The target is a DUF2018 family protein from Campylobacter.

Target sequence: MDLLDEMLNHSPKEKFLQMLKHANSGAVERVMENFIKEHIALNELLESKGVDEEEIELYKMEKDYLLEERMNDYFIELTAKILGHGE

Starting nanobody, numbered sequentially along the chain: QVQLVESGGGLVQPGGSLRLSCAASGSISSMYAIGWYRQAPGEQRESVASMIVFDILDYADSVKGRFTISRDNAKNTVALQMNSLKPEDTAVYYCHAYVPRGGRFIDYWGQGTQVTVSS

Modelled complex:
């Protein structure tokens, strides 16, 4: 049972990458397109409210360890979305 | 909430066969892993057979060649075909699912079904 134990002990990022090797390409495309559109919309809304790239970069630097920790949640959610869109 | 319900356990003689079934309330295709664990009296629960992301199959060495995990998407069930059963296979068998949800991986367990292999 070496494969199951190894995969369960992987980080959220590693689990996401392993899932991508077998994921439906249409599901991956749809989930990633939505993620990119959300990123674009967020940046345009922030810019319209006076938050520029310099302010965003300062936040990233100040909260780096928190952002690194929260990346795990995002990898898990992306895994869930791609699996949920699977066929 | 995912609910898992096992069926198909029972008493069988050595060399016999049983087929366990696990009915899931959530789509099996949305699960990172689903499979079977077992626990004999006085022992720790151990993984027996697993289906990992779509259809990667993993088996304990002690059951390779004798047990087969499969799924039925129409019934949303996972089955464990157990052939050439031995007294050492006597245990409570649990269905287990490992599911990404809400930024976490969540474990779901069934109530278990008894398999007894005895003369």

All structures and binding outcomes here are computed predictions, and none has been measured in an assay.

## Mutant 1: A33V

The likely effect of A33V is that binding gets stronger. In the binder's CDR1, A33 makes no steady contact, whereas valine reaches the target's helical L4. Binder D58 trades a hydrogen bond to the L4 backbone for packing against that residue, and binder I56 loses contact with target H22. The gain probably comes from better covering an exposed leucine with a small nonpolar side chain. This mutant becomes the current lead.

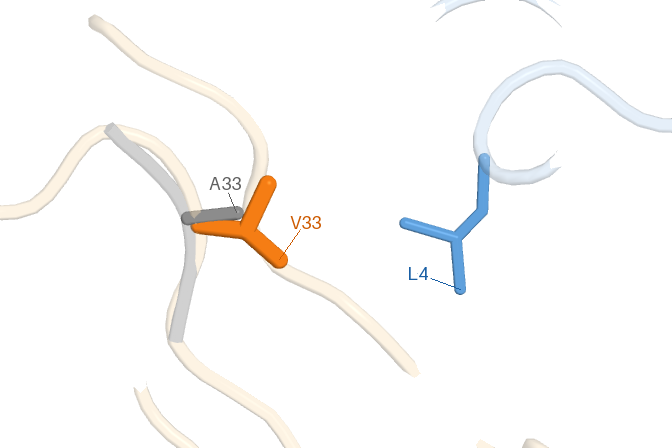
A33V beside target L4, with the old side chain in gray, the new one in orange and target residues in blue. Dashes in these pictures mark polar contacts in a single prediction; the text goes by what most predictions agree on, which may be fewer bonds.

## Mutant 2: V53L and G103H

For the V53L and G103H mutant, the predicted affinity improves. In CDR2, V53 touches only target M19, while the longer leucine spans Q18, M19 and H22. In CDR3, G103 offers target E77 a backbone hydrogen bond; histidine also bonds to E77 and packs against both it and D73.

Elsewhere, binder Y32 gains target L83, I56 regains target H22, and F54 loses target M19 and A23. Either mutation could account for the improvement, and both are carried forward.

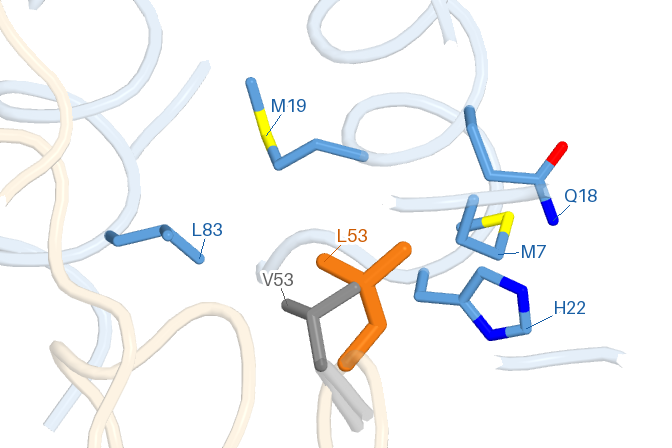
V53L with target M7, Q18, M19, H22 and L83.

## Mutant 3: Y32W and Y98L

Y32W with Y98L likely makes the nanobody a looser binder than the current lead. Y32 in CDR1 lies against target M7, K15, T79 and L83 and hydrogen-bonds to the K15 backbone. Tryptophan keeps that bond but loses T79 and L83, despite its larger ring. In CDR3, Y98 rests on target L8 and K15, which leucine only grazes. Both positions give up packing, so the decline cannot be assigned to one. Neither mutation is kept.

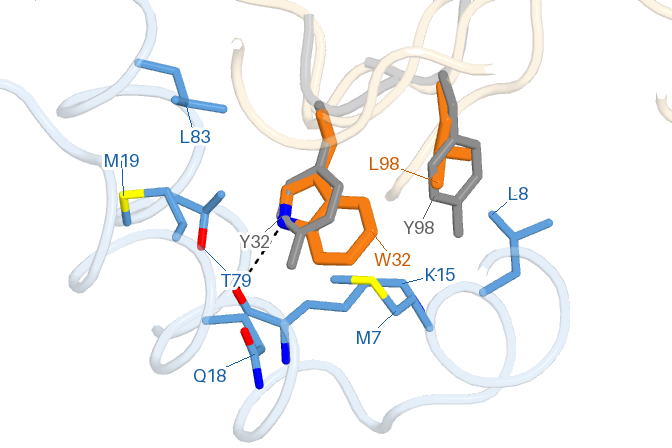
Y32W and Y98L among target M7, L8, K15, T79 and L83.

## Mutant 4: G102S and R104S

The prediction for G102S with R104S is that binding is essentially flat. Binder G102 forms a backbone-to-backbone hydrogen bond with target E77, whereas serine only skims D73, I76 and E77. Position 104 has little contact with target I76 as either arginine or serine. Binder H103 also loses its hold on E77. That these losses cost so little suggests that the E77 contacts are secondary. The current lead stands.

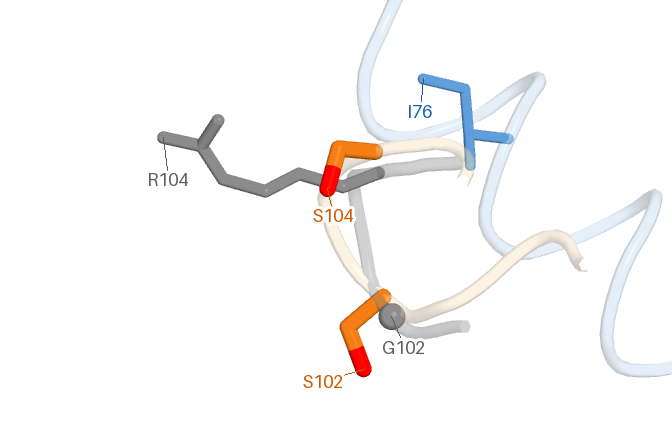
G102S and R104S near target I76.

## Mutant 5: Y32R

In the model, the Y32R mutant looks like a large step backward. No reliable binding arrangement emerges, so arginine's contacts cannot be read. The tyrosine it replaces covers a largely nonpolar patch formed by target M7, T79, L83 and the hydrocarbon stem of K15. A flexible, positively charged side chain probably fits that surface poorly, particularly beside a lysine. Y32 stays.

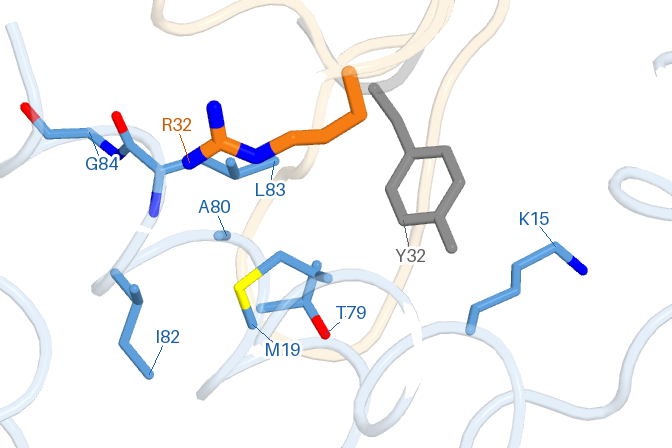
Y32R laid onto the earlier design's pose, with target K15, T79, A80 and L83.

## Mutant 6: Y32K and D58V

The expected effect of Y32K with D58V is that binding gets much weaker. Again the model finds no dependable placement. Lysine removes the ring at binder position 32, as arginine did. In CDR2, D58 packs against target L3 and L4 and hydrogen-bonds to their backbone, though it sits near the like charge of D2. Valine would remove that repulsion but has no side-chain group for hydrogen bonding. Its own effect cannot be separated from that of Y32K, and both are dropped.

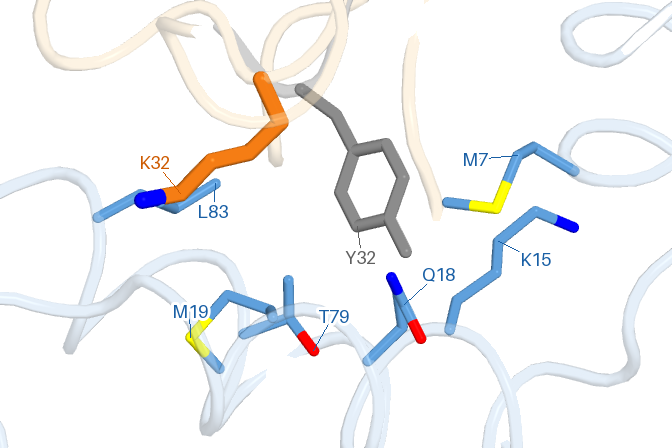
Y32K laid onto the earlier design's pose, with target M7, K15, T79 and L83.

## Mutant 7: F54G, Y98F and H103S

For the F54G, Y98F and H103S mutant, the computed affinity improves. F54 in CDR2 touches target H22 and L83, and glycine has no lasting contact. Binder L53 now reaches L83, however, perhaps using the space the ring leaves. F98 keeps the tyrosine's packing on target L8 and K15, suggesting that the hydroxyl is dispensable. S103 still sits against target D73 and E77, without histidine's hydrogen bond.

The contacts do not clearly explain the gain, and no single mutation can take the credit. All three enter the current lead.

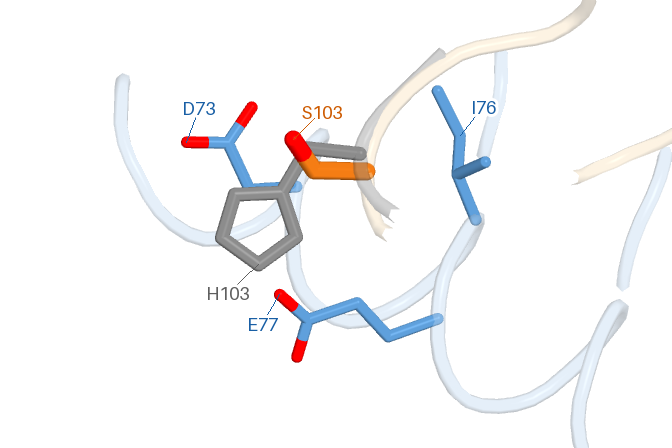
H103S beside target D73, I76 and E77.

## Mutant 8: S50D and D58E

S50D with D58E likely makes the nanobody a far looser binder than the current lead. Both positions lie in CDR2. D50 touches target L4 just as serine does. E58 retains the aspartate's packing on target M1 and L3 and adds hydrogen bonds to the backbone of D2, L3 and L4.

Contacts alone would suggest a gain. One possible explanation is the cost of stripping water from a new carboxylate at position 50 to press it against a leucine, but neither mutation is tested alone. Both are discarded.

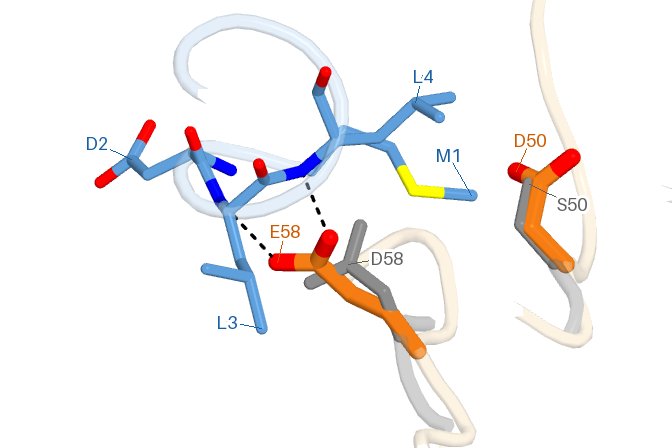
S50D and D58E with target M1, D2, L3 and L4.

## Mutant 9: S29T, F98W and G102V

With S29T, F98W and G102V, predicted binding is sharply down. Position 29 in CDR1 remains peripheral, brushing target L83 and G86 and now E87. W98 contacts the same target L8 and K15 as phenylalanine. V102 loses glycine's backbone bond to target E77, and binder S103 slips off that residue too.

Similar E77 losses were tolerated with G102S, so they are unlikely to be the whole cause. The bulk of tryptophan or the restricted backbone of valine may contribute. The current lead is unchanged.

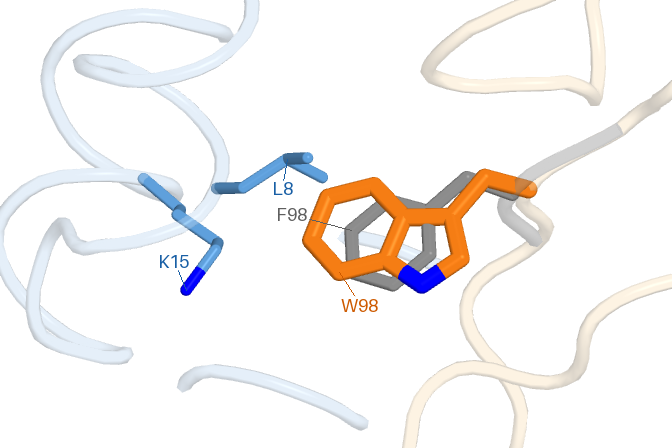
F98W against target L8 and K15.

## Mutant 10: S29G, D58Y and F98L

The S29G, D58Y and F98L mutant looks, by prediction, like a major setback. Binder position 58 leaves target M1 and L3 for A80 and H85. Position 98 leaves target L8 and K15 and merely brushes L83, while position 29 moves from near target L83 and G86 to near L4 and D5. Binder V33 and I52 both lose target L4. Such wholesale changes suggest that the nanobody has reoriented and abandoned its original fit. None of the mutations is retained.

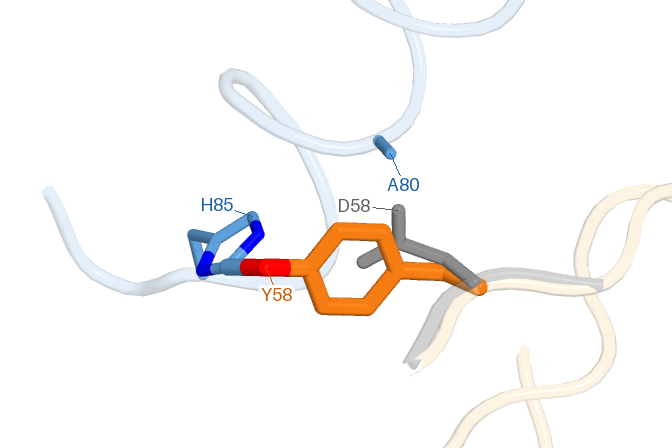
D58Y with target A80 and H85, the old binder laid onto the new pose.

## Mutant 11: F98Y, S103G and F105W

The likely effect of F98Y, S103G and F105W is that binding gets weaker. The first two restore starting residues: Y98 still packs on target L8 and K15, and G103 exchanges packing on D73 and E77 for a backbone bond to E77. In CDR3, W105 covers target K15 and I76 as phenylalanine does, so the larger ring finds no new partner. Binder L53 loses target L83, and G102 loses its bond to E77. The cause could lie with any of the three, and none is kept.

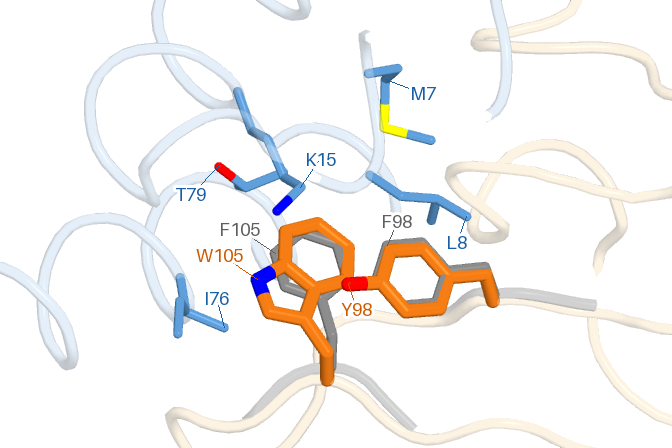
F98Y and F105W with target L8, K15, I76 and T79.

## Mutant 12: Y32A

For the Y32A mutant, the predicted affinity declines steeply. The model cannot settle on a bound arrangement. Alanine removes the ring that packs against target K15, T79 and L83, along with the hydroxyl available to bond to the K15 backbone. Since alanine adds no charge, the result suggests that the losses with arginine and lysine reflect more than repulsion: the tyrosine itself appears to anchor the interface. Y32 is retained.

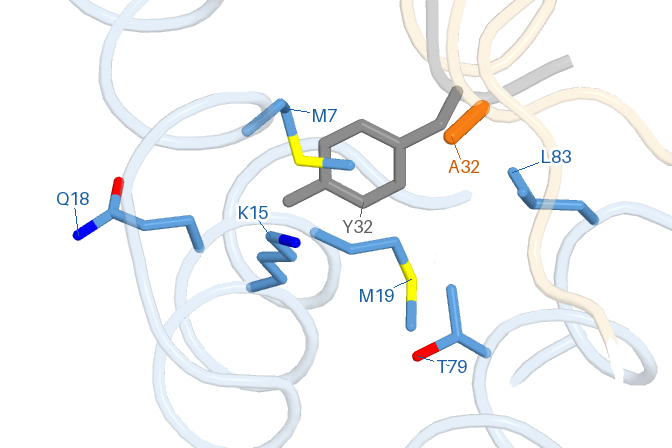
Y32A among target M7, K15, T79 and L83.

## Mutant 13: V33E, I52F and Y59F

Together, V33E, I52F and Y59F likely make the nanobody a much looser binder. No trustworthy complex is predicted. In the current lead, V33 touches target L4, I52 in CDR2 nestles against L3, L4 and M7, and Y59 hardly reaches M1. Glutamate would bring charge to this hydrophobic patch, and phenylalanine at 52 might crowd it. These are plausible causes rather than isolated ones, and all three mutations are set aside.

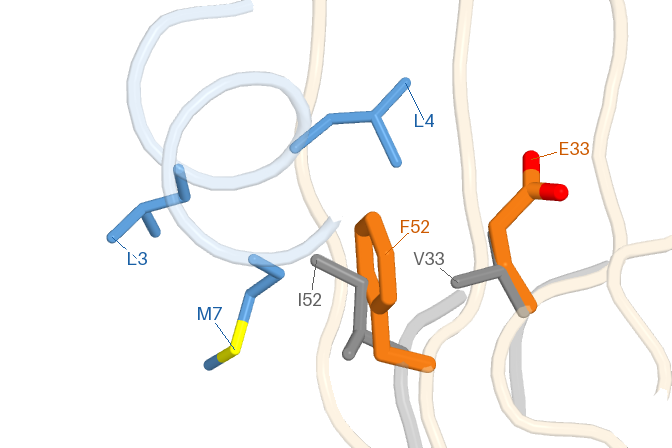
V33E and I52F laid onto the earlier design's pose, with target L3, L4 and M7.

## Mutant 14: Y59D, F98V and S103R

For Y59D, F98V and S103R, the prediction is that binding is far down. Position 59 remains marginal to target M1. R103 keeps serine's packing on target D73 and E77 and forms salt bridges with both. V98, however, loses target K15 and scarcely reaches L8. Binder Y32 also loses target L83, although F105 gains T79.

The salt bridges do not rescue this combination, possibly because they cannot offset the missing ring at 98. The current lead stands.

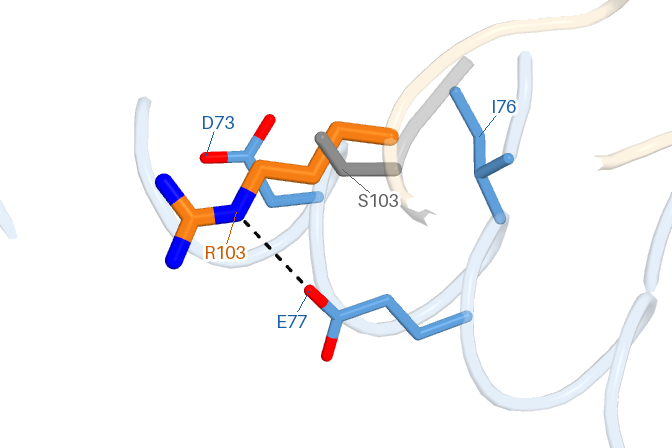
S103R beside target D73, I76 and E77.

## Mutant 15: V33M, D55T and I56Q

As modelled, the V33M, D55T and I56Q mutant looks like a step backward. M33 keeps valine's contact with target L4, but binder S50 and I52 lose theirs, perhaps displaced by the longer side chain. In CDR2, T55 gives up the aspartate's hydrogen bond to target H22. Q56 keeps isoleucine's contact with H22 and adds L3, while binder L53 loses target L83. The lost bond and thinner packing may both matter. These mutations are not carried forward.

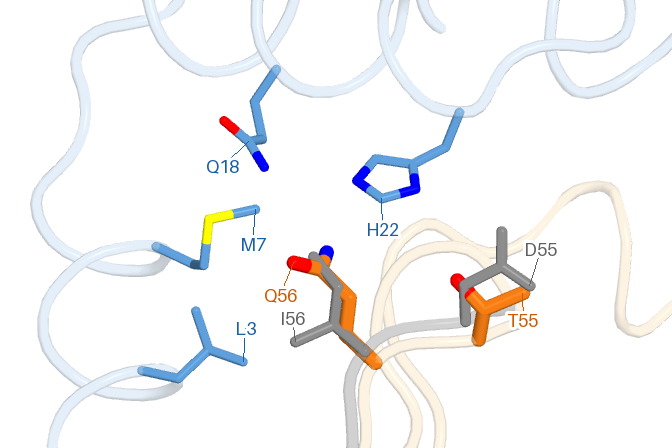
D55T and I56Q with target L3, M7, Q18 and H22.

## Mutant 16: V33P, D58Y and R101K

The expected effect of V33P, D58Y and R101K is that binding gets much weaker. The model offers no convincing complex. Proline replaces the valine on target L4 and removes a backbone amide hydrogen, which may distort CDR1. Tyrosine replaces the compact D58 beside target M1 and L3, as it did in the reoriented mutant. R101 in CDR3 only skirts target A80, making its conservative replacement the least likely cause. The current lead is kept.

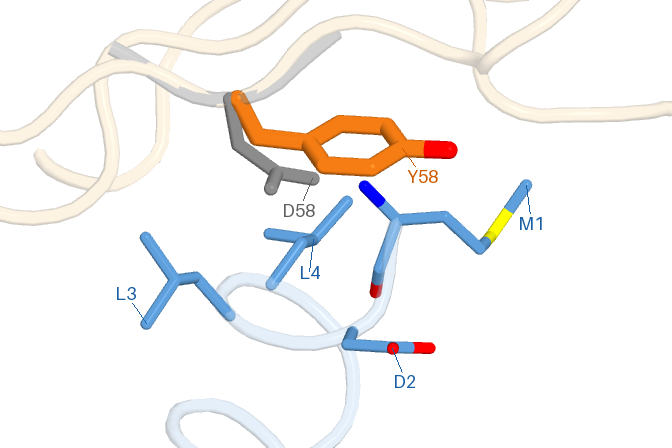
D58Y laid onto the earlier design's pose, with target M1, D2, L3 and L4.

## What the target wants

The best design is mutant 7, which carries A33V, V53L, F54G, Y98F and G103S relative to the start. It is predicted to bind far better than the starting nanobody, and its modelled interface is well defined.

Final sequence: QVQLVESGGGLVQPGGSLRLSCAASGSISSMYVIGWYRQAPGEQRESVASMILGDILDYADSVKGRFTISRDNAKNTVALQMNSLKPEDTAVYYCHAFVPRGSRFIDYWGQGTQVTVSS

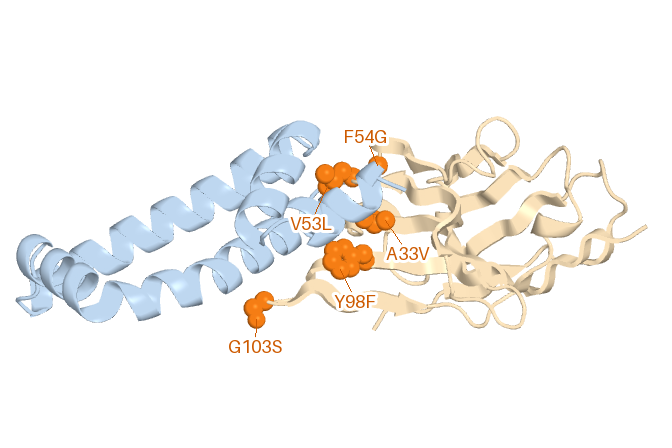
The final complex, with the target in pale blue, the binder in pale orange and side chains that differ from the start as orange spheres.

The predictions favor closely fitted, mostly nonpolar side chains against the target's helices. The clearest requirement is tyrosine at binder position 32, packing on target K15, T79 and L83 and bonding to the K15 backbone. Valine at 33 is the only improvement shown in isolation, and it joins binder S50 and I52 around target L4.

Evidence for the other positions comes from combined mutations or modelled contacts. It favors leucine at 53 across target Q18, M19, H22 and L83, and phenylalanine-sized rings at 98 and 105, which share target K15 and reach L8 and I76 respectively. Binder P100 covers target T79, A80 and L83. At the edges, the best design keeps D55 bonded to target H22, D58 beside target M1 and L3, and small residues at 102 and 103 near target E77. Position 54 needs no ring.

The predictions argue against replacing Y32, bringing charge to the L4 patch from position 33 or 50, shrinking 98 to an aliphatic residue, or enlarging the interface rings to tryptophan. Every mutant that replaces D58 also fares much worse, though always with other changes. Extra hydrogen bonds and salt bridges are no guarantee of better predicted binding, and the favored designs preserve the hydrophobic fit first.